# Recognizing an exposed strand on an AsnC-type protein

The edge of a β-sheet offers backbone hydrogen bonds that almost any extended peptide could satisfy. A binder has to compete with water for those bonds while using its side chains to tell one edge from another. In the HTH asnC-type domain-containing protein from Phenylobacterium, the edge in question lay beside a helix and several loops, on a surface that mixed nonpolar and charged groups.

Target sequence: MELQLDRLDMRILSALQESNQTSAQELADRVPLSASAIQRRIRSYRHSGVITADVSVLNPKVSGEHISVVLLIQLAQQGPVSAADVRGRLGRSPQVQVIMEIAGAYDLMCIAMFESMESFNAFADAQIAGHPSVGRYEAIFVRRRVKFGTTIPL

Starting design, a 91-residue minibinder: SPSWSSAEPGLKVNKDLDGDDEYIFVGFFDRKKNIFLFSAYSAKSGREVLSYSGSASVSVSEFFDDGKKEAKEIGPELAEVFLAFKNYRVR

The predicted pose of the binder on its target:
């Protein structure tokens, strides 16, 4: 991805991070560009990957009460192809919101969401403890979600 | 965090439980050492109030069923920690 963004691009992107439903016409009232010029820039952001996704962000209460878990995973020393399989399975799991490769005693950090402890236990049996490339894991159950966001500072 | 090199099977209780306390829960799994460990910490003091360890060879569901059974044999108030875990939800 090659980025050549000017000050106007930053203003457009900042506004879209606040509300993705802001129209090019509305933005034309706030930046010195025509609505058609703004539309072309927004289209370019999607094509180039500056905007990676257009999705609704839901209140987690929509699915009812839930569990949030921080998972720290240490991969086994043997089986590098199987280690990639662990990352792939976790990446395709709808419960897993975050996967980070990290330094230190653990190789991966994940944040995942489940309906209940029973749902988490089944997931852990199937996808974590049941996978031979997982040598260790620590599950830290989140007490309170103080902040959970995707915006970047511009 | 507990020392995994010294973990022994079974339920350990480190403090009298406070019925009004909130708990912070942690699970730990180590395949090589064949250990599964569940810990509850007091939100008030930050200290571990209960731990339960067993074999990593059993399913996670079996592990917690066995832990709840053992807690009930010691005292019904200890089983409440496992019930609190089962019903635990993020705030």
């Amino acid at each position: 991805m090659e980025l050549q963004l000017d000050r106007l691009d930053m203003r457009i992107l900042s506004a879209l991070q606040e509300s993705n439903q802001t129209s090019a016409q509305e933005l034309a009232d706030r930046v010195p560009l025509s609505a058609s010029a703004i539309q072309r820039r927004i289209r370019s952001y999607r094509h180039s990957g500056v905007i990676t996704a257009d999705v609704s962000v839901l209140n987690p209460k929509v699915s009812g009460e839930h569990i949030s878990v921080v998972l720290l995973i240490q991969l086994a020393q043997q089986g590098p192809v199987s280690a990639a399989d662990v990352r792939g399975r976790l990446g395709r799991s709808p419960q897993v919101q975050v996967i980070m490769e990290i330094a230190g005693a653990y190789d991966l950090m994940c944040i995942a969401m489940f309906e209940s402890m029973e749902s988490f236990n089944a997931f852990a049996d199937a996808q974590i403890a049941g996978h031979p490339s997982v040598g260790r894991y620590e599950a830290i159950f989140v007490r309170r979600r103080v902040k959970f966001g995707t915006t970047i500072p511009l | 965090s507990p020392s995994w090199s010294s973990a022994e099977p079974g339920l350990k209780v480190n403090k009298d439980l406070d019925g009004d306390d909130e708990y912070i829960f942690v699970g730990f799994f180590d395949r090589k050492k064949n250990i599964f460990l569940f810990s509850a910490y007091s939100a008030k003091s930050g200290r571990e109030v209960l731990s339960y360890s067993g074999s990593a060879s059993v399913s996670v569901s079996e592990f917690f069923d066995d832990g709840k059974k053992e807690a009930k044999e010691i005292g019904p108030e200890l089983a409440e920690v496992f019930l609190a875990f089962k019903n635990y939800r993020v705030r």

All structures were computed, and every effect on binding was judged from a structure prediction model's assessment of the interface, without measurement.

In the starting model, the binder's second strand paired with the target strand carrying Tyr137, Ala139 and Phe141. Its two helices met the target helix, and its tail lay against the neighbouring loops. Each mutant was made from the working design, the best sequence up to that point, and compared with it. Residues below belong to the binder unless assigned to the target.

## The paired strand and the adjoining helix

Phe29→Val, in the second strand, underperformed the starting design in silico by a wide margin. Phenylalanine had rested against target Ala129, Arg136 and Tyr137. Valine kept the backbone hydrogen bond and packing with target Tyr137 but lost the other two partners. Although valine suits β-strands, it was probably too short to reach across to the target helix.

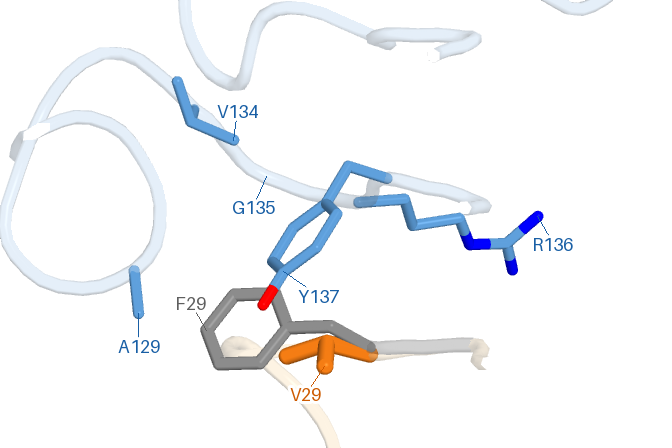
Phe29→Val beside target Ala129, Arg136 and Tyr137, with the old side chain in gray, the new one in orange and target residues in blue. Only one of the repeated predictions is pictured each time, with dashes for its possible hydrogen bonds; the text counts only contacts that most of the models share.

Val60→Leu, in the first helix, outperformed the start and gave the new working design. Both residues lay against target Asn121 and Asp125 and made a backbone hydrogen bond to the aspartate. Elsewhere, Arg31 gained a contact with target Pro132. Leucine's longer reach or greater helix propensity may have helped, since its own partners were unchanged.

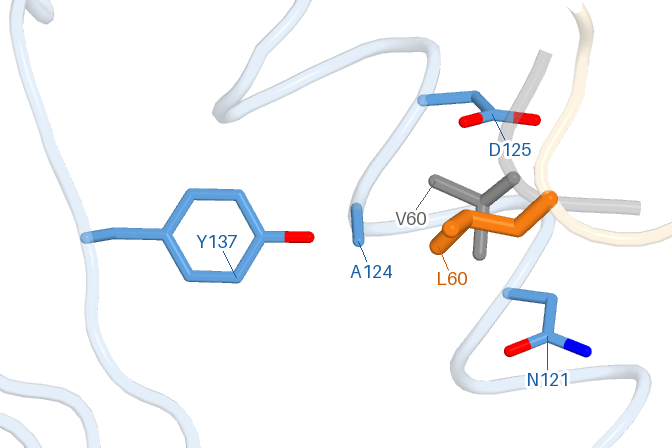
Val60→Leu with target Asn121, Ala124 and Asp125.

With Phe25→Thr, the binder greatly underperformed the working design. Phe25 had engaged target Phe141 through both backbone hydrogen bonding and packing, whereas the mutant could not be placed reliably on the target. A small, polar side chain presumably offered too little cover for the target's ring.

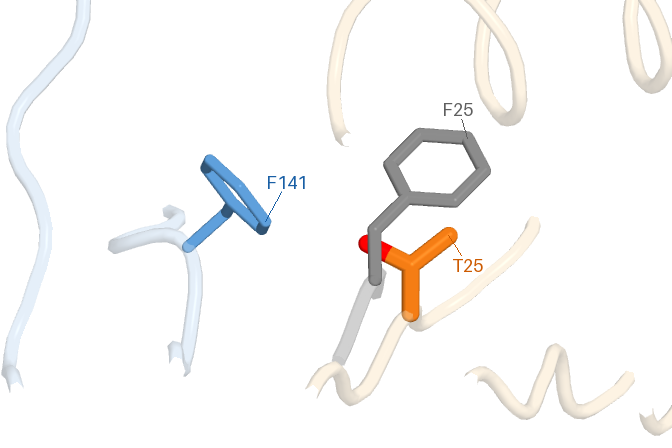
Phe25→Thr near target Phe141, with the mutant superimposed on the earlier design's pose.

Phe29→Trp/Lys86→Arg underperformed in silico. Tryptophan retained the phenylalanine's partners and added target Val134 and Gly135. In the second helix, Lys86 had touched target Glu118, but arginine only grazed target Met117. Arg31, Phe64 and Arg89 each lost an interaction too. The larger ring may have disturbed the fit, although either substitution could have been responsible.

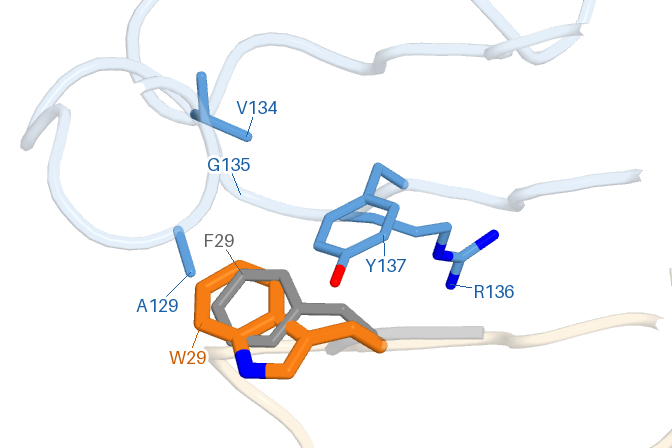
Phe29→Trp among target Ala129, Val134, Gly135, Arg136 and Tyr137.

## Around target Phe141 and along its strand

The tail substitution Tyr88→Glu underperformed the working design. Tyrosine had covered target Met117, Phe141 and Val142 and hydrogen-bonded to the backbone of target Val142 and Arg143. Glutamate made no persistent contact, and neighbouring Arg89 lost its packing with target His66. A carboxylate is costly to take out of water and seemed ill suited to this nonpolar patch.

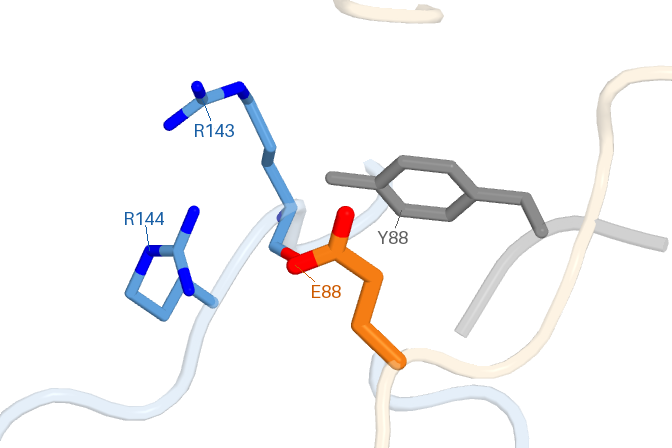
Tyr88→Glu near target Arg143 and Arg144, with the old binder superimposed on the new pose.

Gly27→Lys/Phe29→Ile underperformed severely. Gly27 had paired with the backbone of target Ala139, and Phe29 with that of target Tyr137, but the mutant had no dependable docked arrangement. A charge introduced among nonpolar groups and the loss of an aromatic ring were both plausible causes.

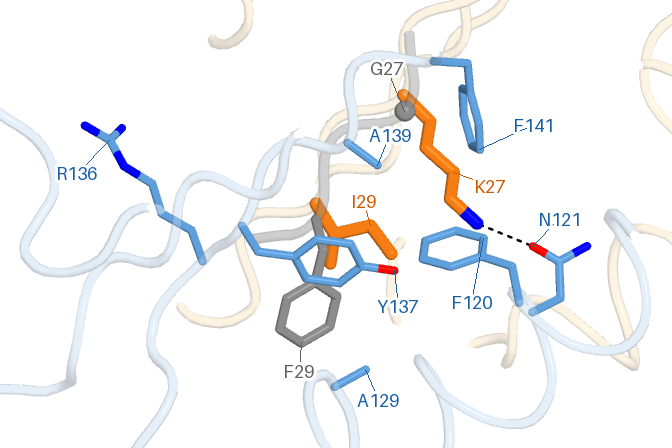
Gly27→Lys/Phe29→Ile with target Phe120, Ala129, Tyr137, Ala139 and Phe141.

For Phe25→Met/Phe29→Trp, the computed result was heavy underperformance. Methionine preserved the contacts with target Phe141, and tryptophan spread over the same residues as before, but Tyr88 parted from target Met117, among other losses. The deficit exceeded that of the earlier tryptophan mutant, suggesting that methionine replaced the ring poorly, though that mutant had also carried Lys86→Arg.

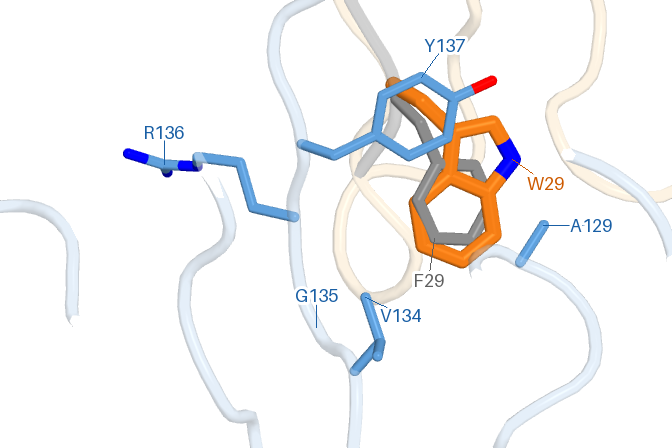
Phe29→Trp against target Ala129 and the segment from Val134 to Tyr137.

Phe25→Tyr performed about level with the working design and was not retained. Backbone pairing and packing with target Phe141 both persisted. Set beside the threonine and methionine results, this pointed to a preference for an aromatic ring, with a hydroxyl tolerated.

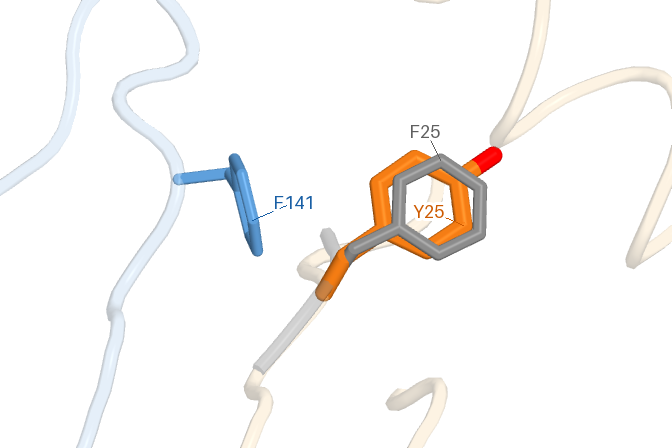
Phe25→Tyr next to target Phe141.

## The loops at either end of the strand

Phe36→Ala/Arg89→His markedly underperformed in silico. Phe36, in the third strand, had only brushed target Tyr137, and alanine had no lasting contact. Histidine stayed against target Glu65 and His66 but lacked arginine's contact with target Ser116 and its hydrogen bond to the backbone of target Glu115. Removing Phe36 might also have loosened the binder's own core, so the cost could not be assigned to one position.

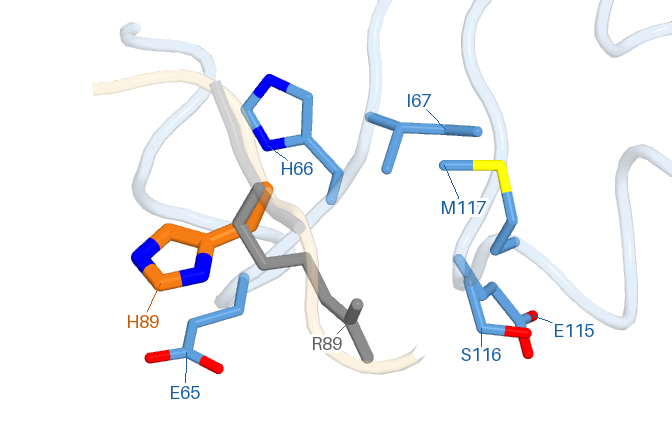
Arg89→His with target Glu65, His66, Glu115 and Ser116.

At the C-terminus, Arg91→His made no appreciable difference and was set aside. Histidine kept the backbone hydrogen bond to target Arg143, removed a close approach of positive charges, and settled against target Arg143 and Arg144. Such changes may matter little at a mobile chain end.

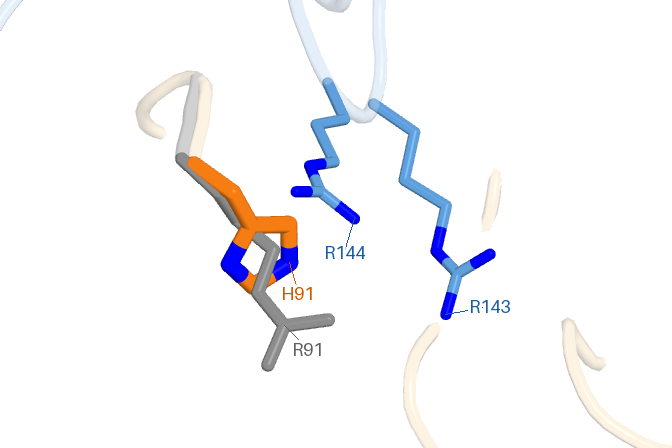
Arg91→His beside target Arg143 and Arg144.

Arg31→Ala, in the loop after the second strand, underperformed by a large margin. Arginine had hydrogen-bonded to the backbone of target Ala129, His131 and Val134 and leaned on target Pro132. Alanine retained only the interactions with target Gly135. Carbonyls exposed at the end of a helix are good acceptors for a guanidinium group, and losing this cap probably explained the result.

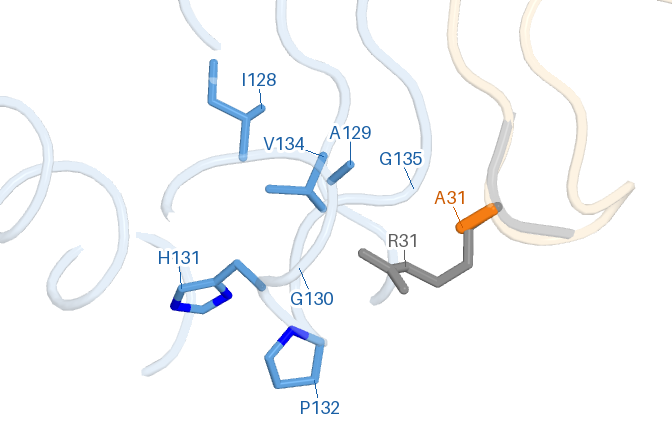
Arg31→Ala with target Ala129, His131, Pro132, Val134 and Gly135.

The mutant Trp4→Tyr/Tyr88→Ala underperformed the working design. Neither residue at position 4 engaged the target consistently. Ala88 gave up the tyrosine's packing and hydrogen bonds, merely skimming target His66 and Ile67. Arg89 lost target Glu115 and Ser116, while Val90 and Arg91 picked up target Arg145. The outcome agreed with Tyr88→Glu, although a contribution from position 4 remained possible.

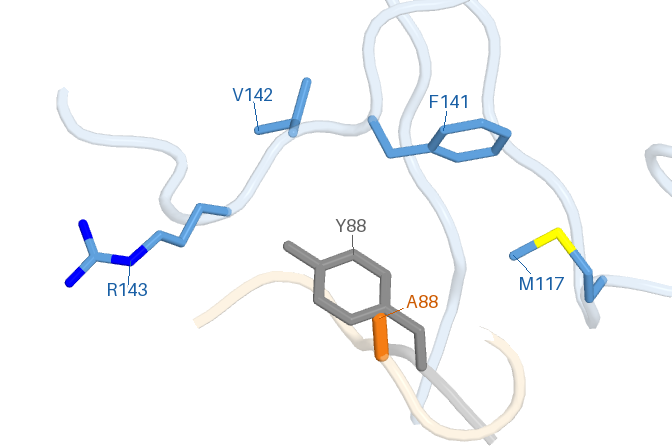
Tyr88→Ala with target Met117, Phe141, Val142 and Arg143.

## The two faces of the paired strand

Phe28→Met/Phe29→Leu strongly underperformed in silico. Packing between Phe28 and target Glu138 gave way to glancing contacts. Leu29 held target Ala129 and Tyr137 but no longer reached target Arg136. The two effects were not separable, though every mutant lacking Phe29 had underperformed.

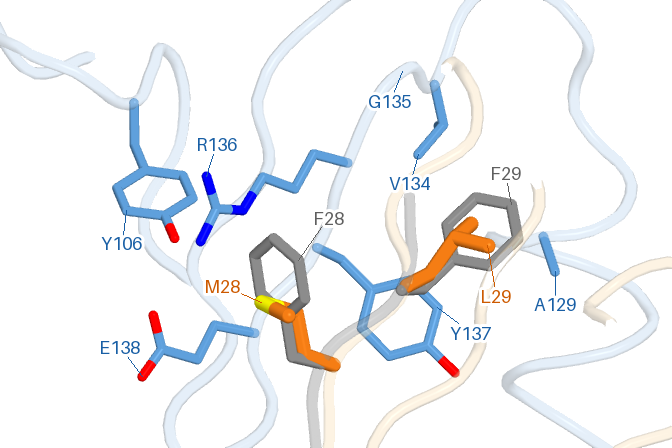
Phe28→Met/Phe29→Leu with target Ala129, Arg136, Tyr137 and Glu138.

Gly27→Leu outperformed the working design and was carried forward alongside Leu60. The backbone bond to target Ala139 survived, and the new side chain nestled against target Phe120 and Tyr137, although Lys86 lost touch with target Glu118. Leucine apparently filled an aromatic-lined space that glycine had left empty. The same surroundings would be expected to disfavor the lysine tried earlier.

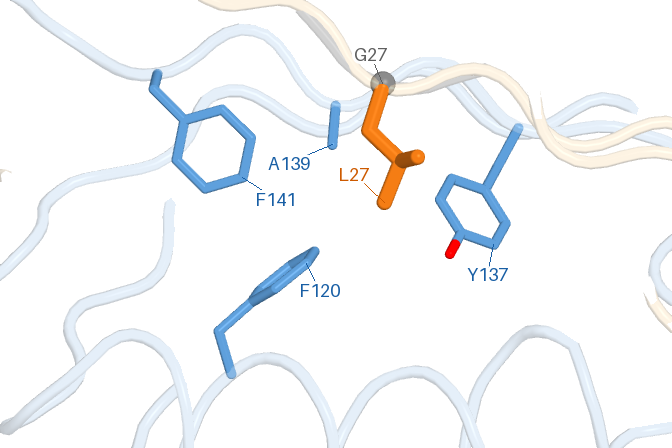
Gly27→Leu among target Phe120, Tyr137, Ala139 and Phe141.

On the opposite face of the strand, Ile24→Leu/Phe28→Arg outperformed in silico, and both substitutions entered the working design. Leu24 touched target Arg143, as isoleucine had. Phe28 lay against target Arg136 in this comparison, whereas arginine ran alongside target Glu138 and formed a salt bridge with it. Val26 lost its contact with that glutamate, and Tyr88 lost those with target Met117 and Arg143. The ion pair was a reasonable explanation for the gain, but neither substitution was tested alone.

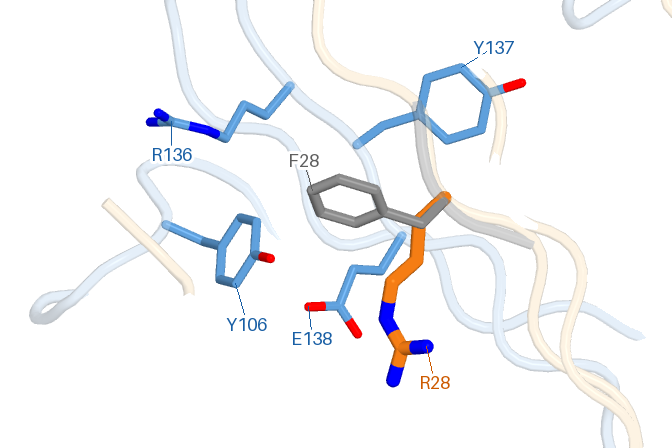
Phe28→Arg with target Tyr106, Arg136 and Glu138.

Ser1→Glu/Glu22→Asp roughly matched the working design and was not adopted. Glu1 formed a salt bridge with target Arg136, which serine had scarcely reached. Asp22 kept the salt bridge to target Arg143 without glutamate's packing, and Tyr88 regained its hydrogen bond to that residue's backbone. The effects may have cancelled, or an exposed ion pair may have been worth little.

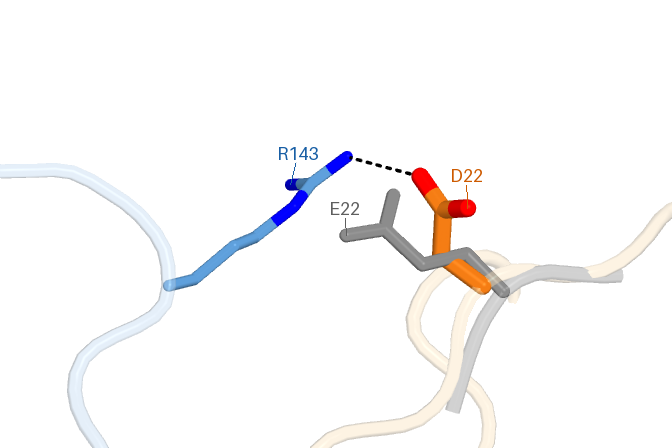
Glu22→Asp beside target Arg143.

## The interface as a whole

The best design overall carried Ile24→Leu/Gly27→Leu/Phe28→Arg/Val60→Leu. It far outperformed the start in silico, and its interface was predicted with confidence.

Final sequence: SPSWSSAEPGLKVNKDLDGDDEYLFVLRFDRKKNIFLFSAYSAKSGREVLSYSGSASVSLSEFFDDGKKEAKEIGPELAEVFLAFKNYRVR

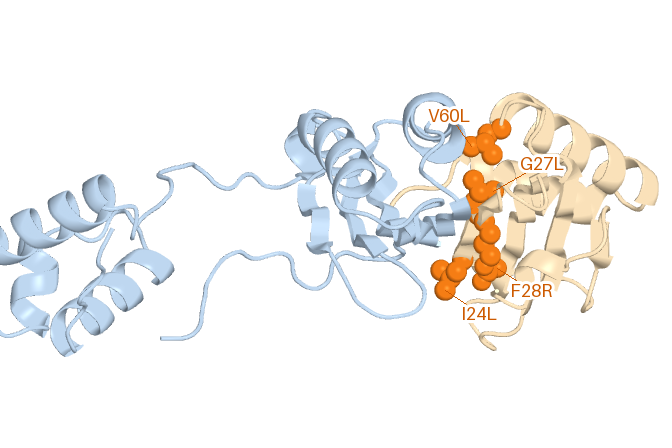
The final complex, with the target in pale blue, the binder in pale orange and side chains that differ from the start as orange spheres.

The predictions favored a paired strand with a well-fitted nonpolar face: phenylalanine or tyrosine at position 25 against target Phe141, leucine at 27 against target Phe120 and Tyr137, and phenylalanine at 29 reaching target Ala129. On the other face, they favored Leu24 together with Arg28, the latter opposite target Glu138. Around the strand, the preferred residues were arginine at 31 for the backbone at the end of the target helix, leucine at 60 along that helix, and tyrosine at 88 over target Phe141 and Val142.

The predictions argued against small side chains at positions 25, 29, 31 and 88, and against an acid at 88. Lysine at 27, tryptophan at 29 and the replacement of Phe36 and Arg89 also looked unfavorable, though only double mutants supported this. Adjusting charges at the chain ends brought no computed benefit. Predicted binding was strongest when backbone pairing was preserved and the side chains along it matched the size and polarity of the surface they faced.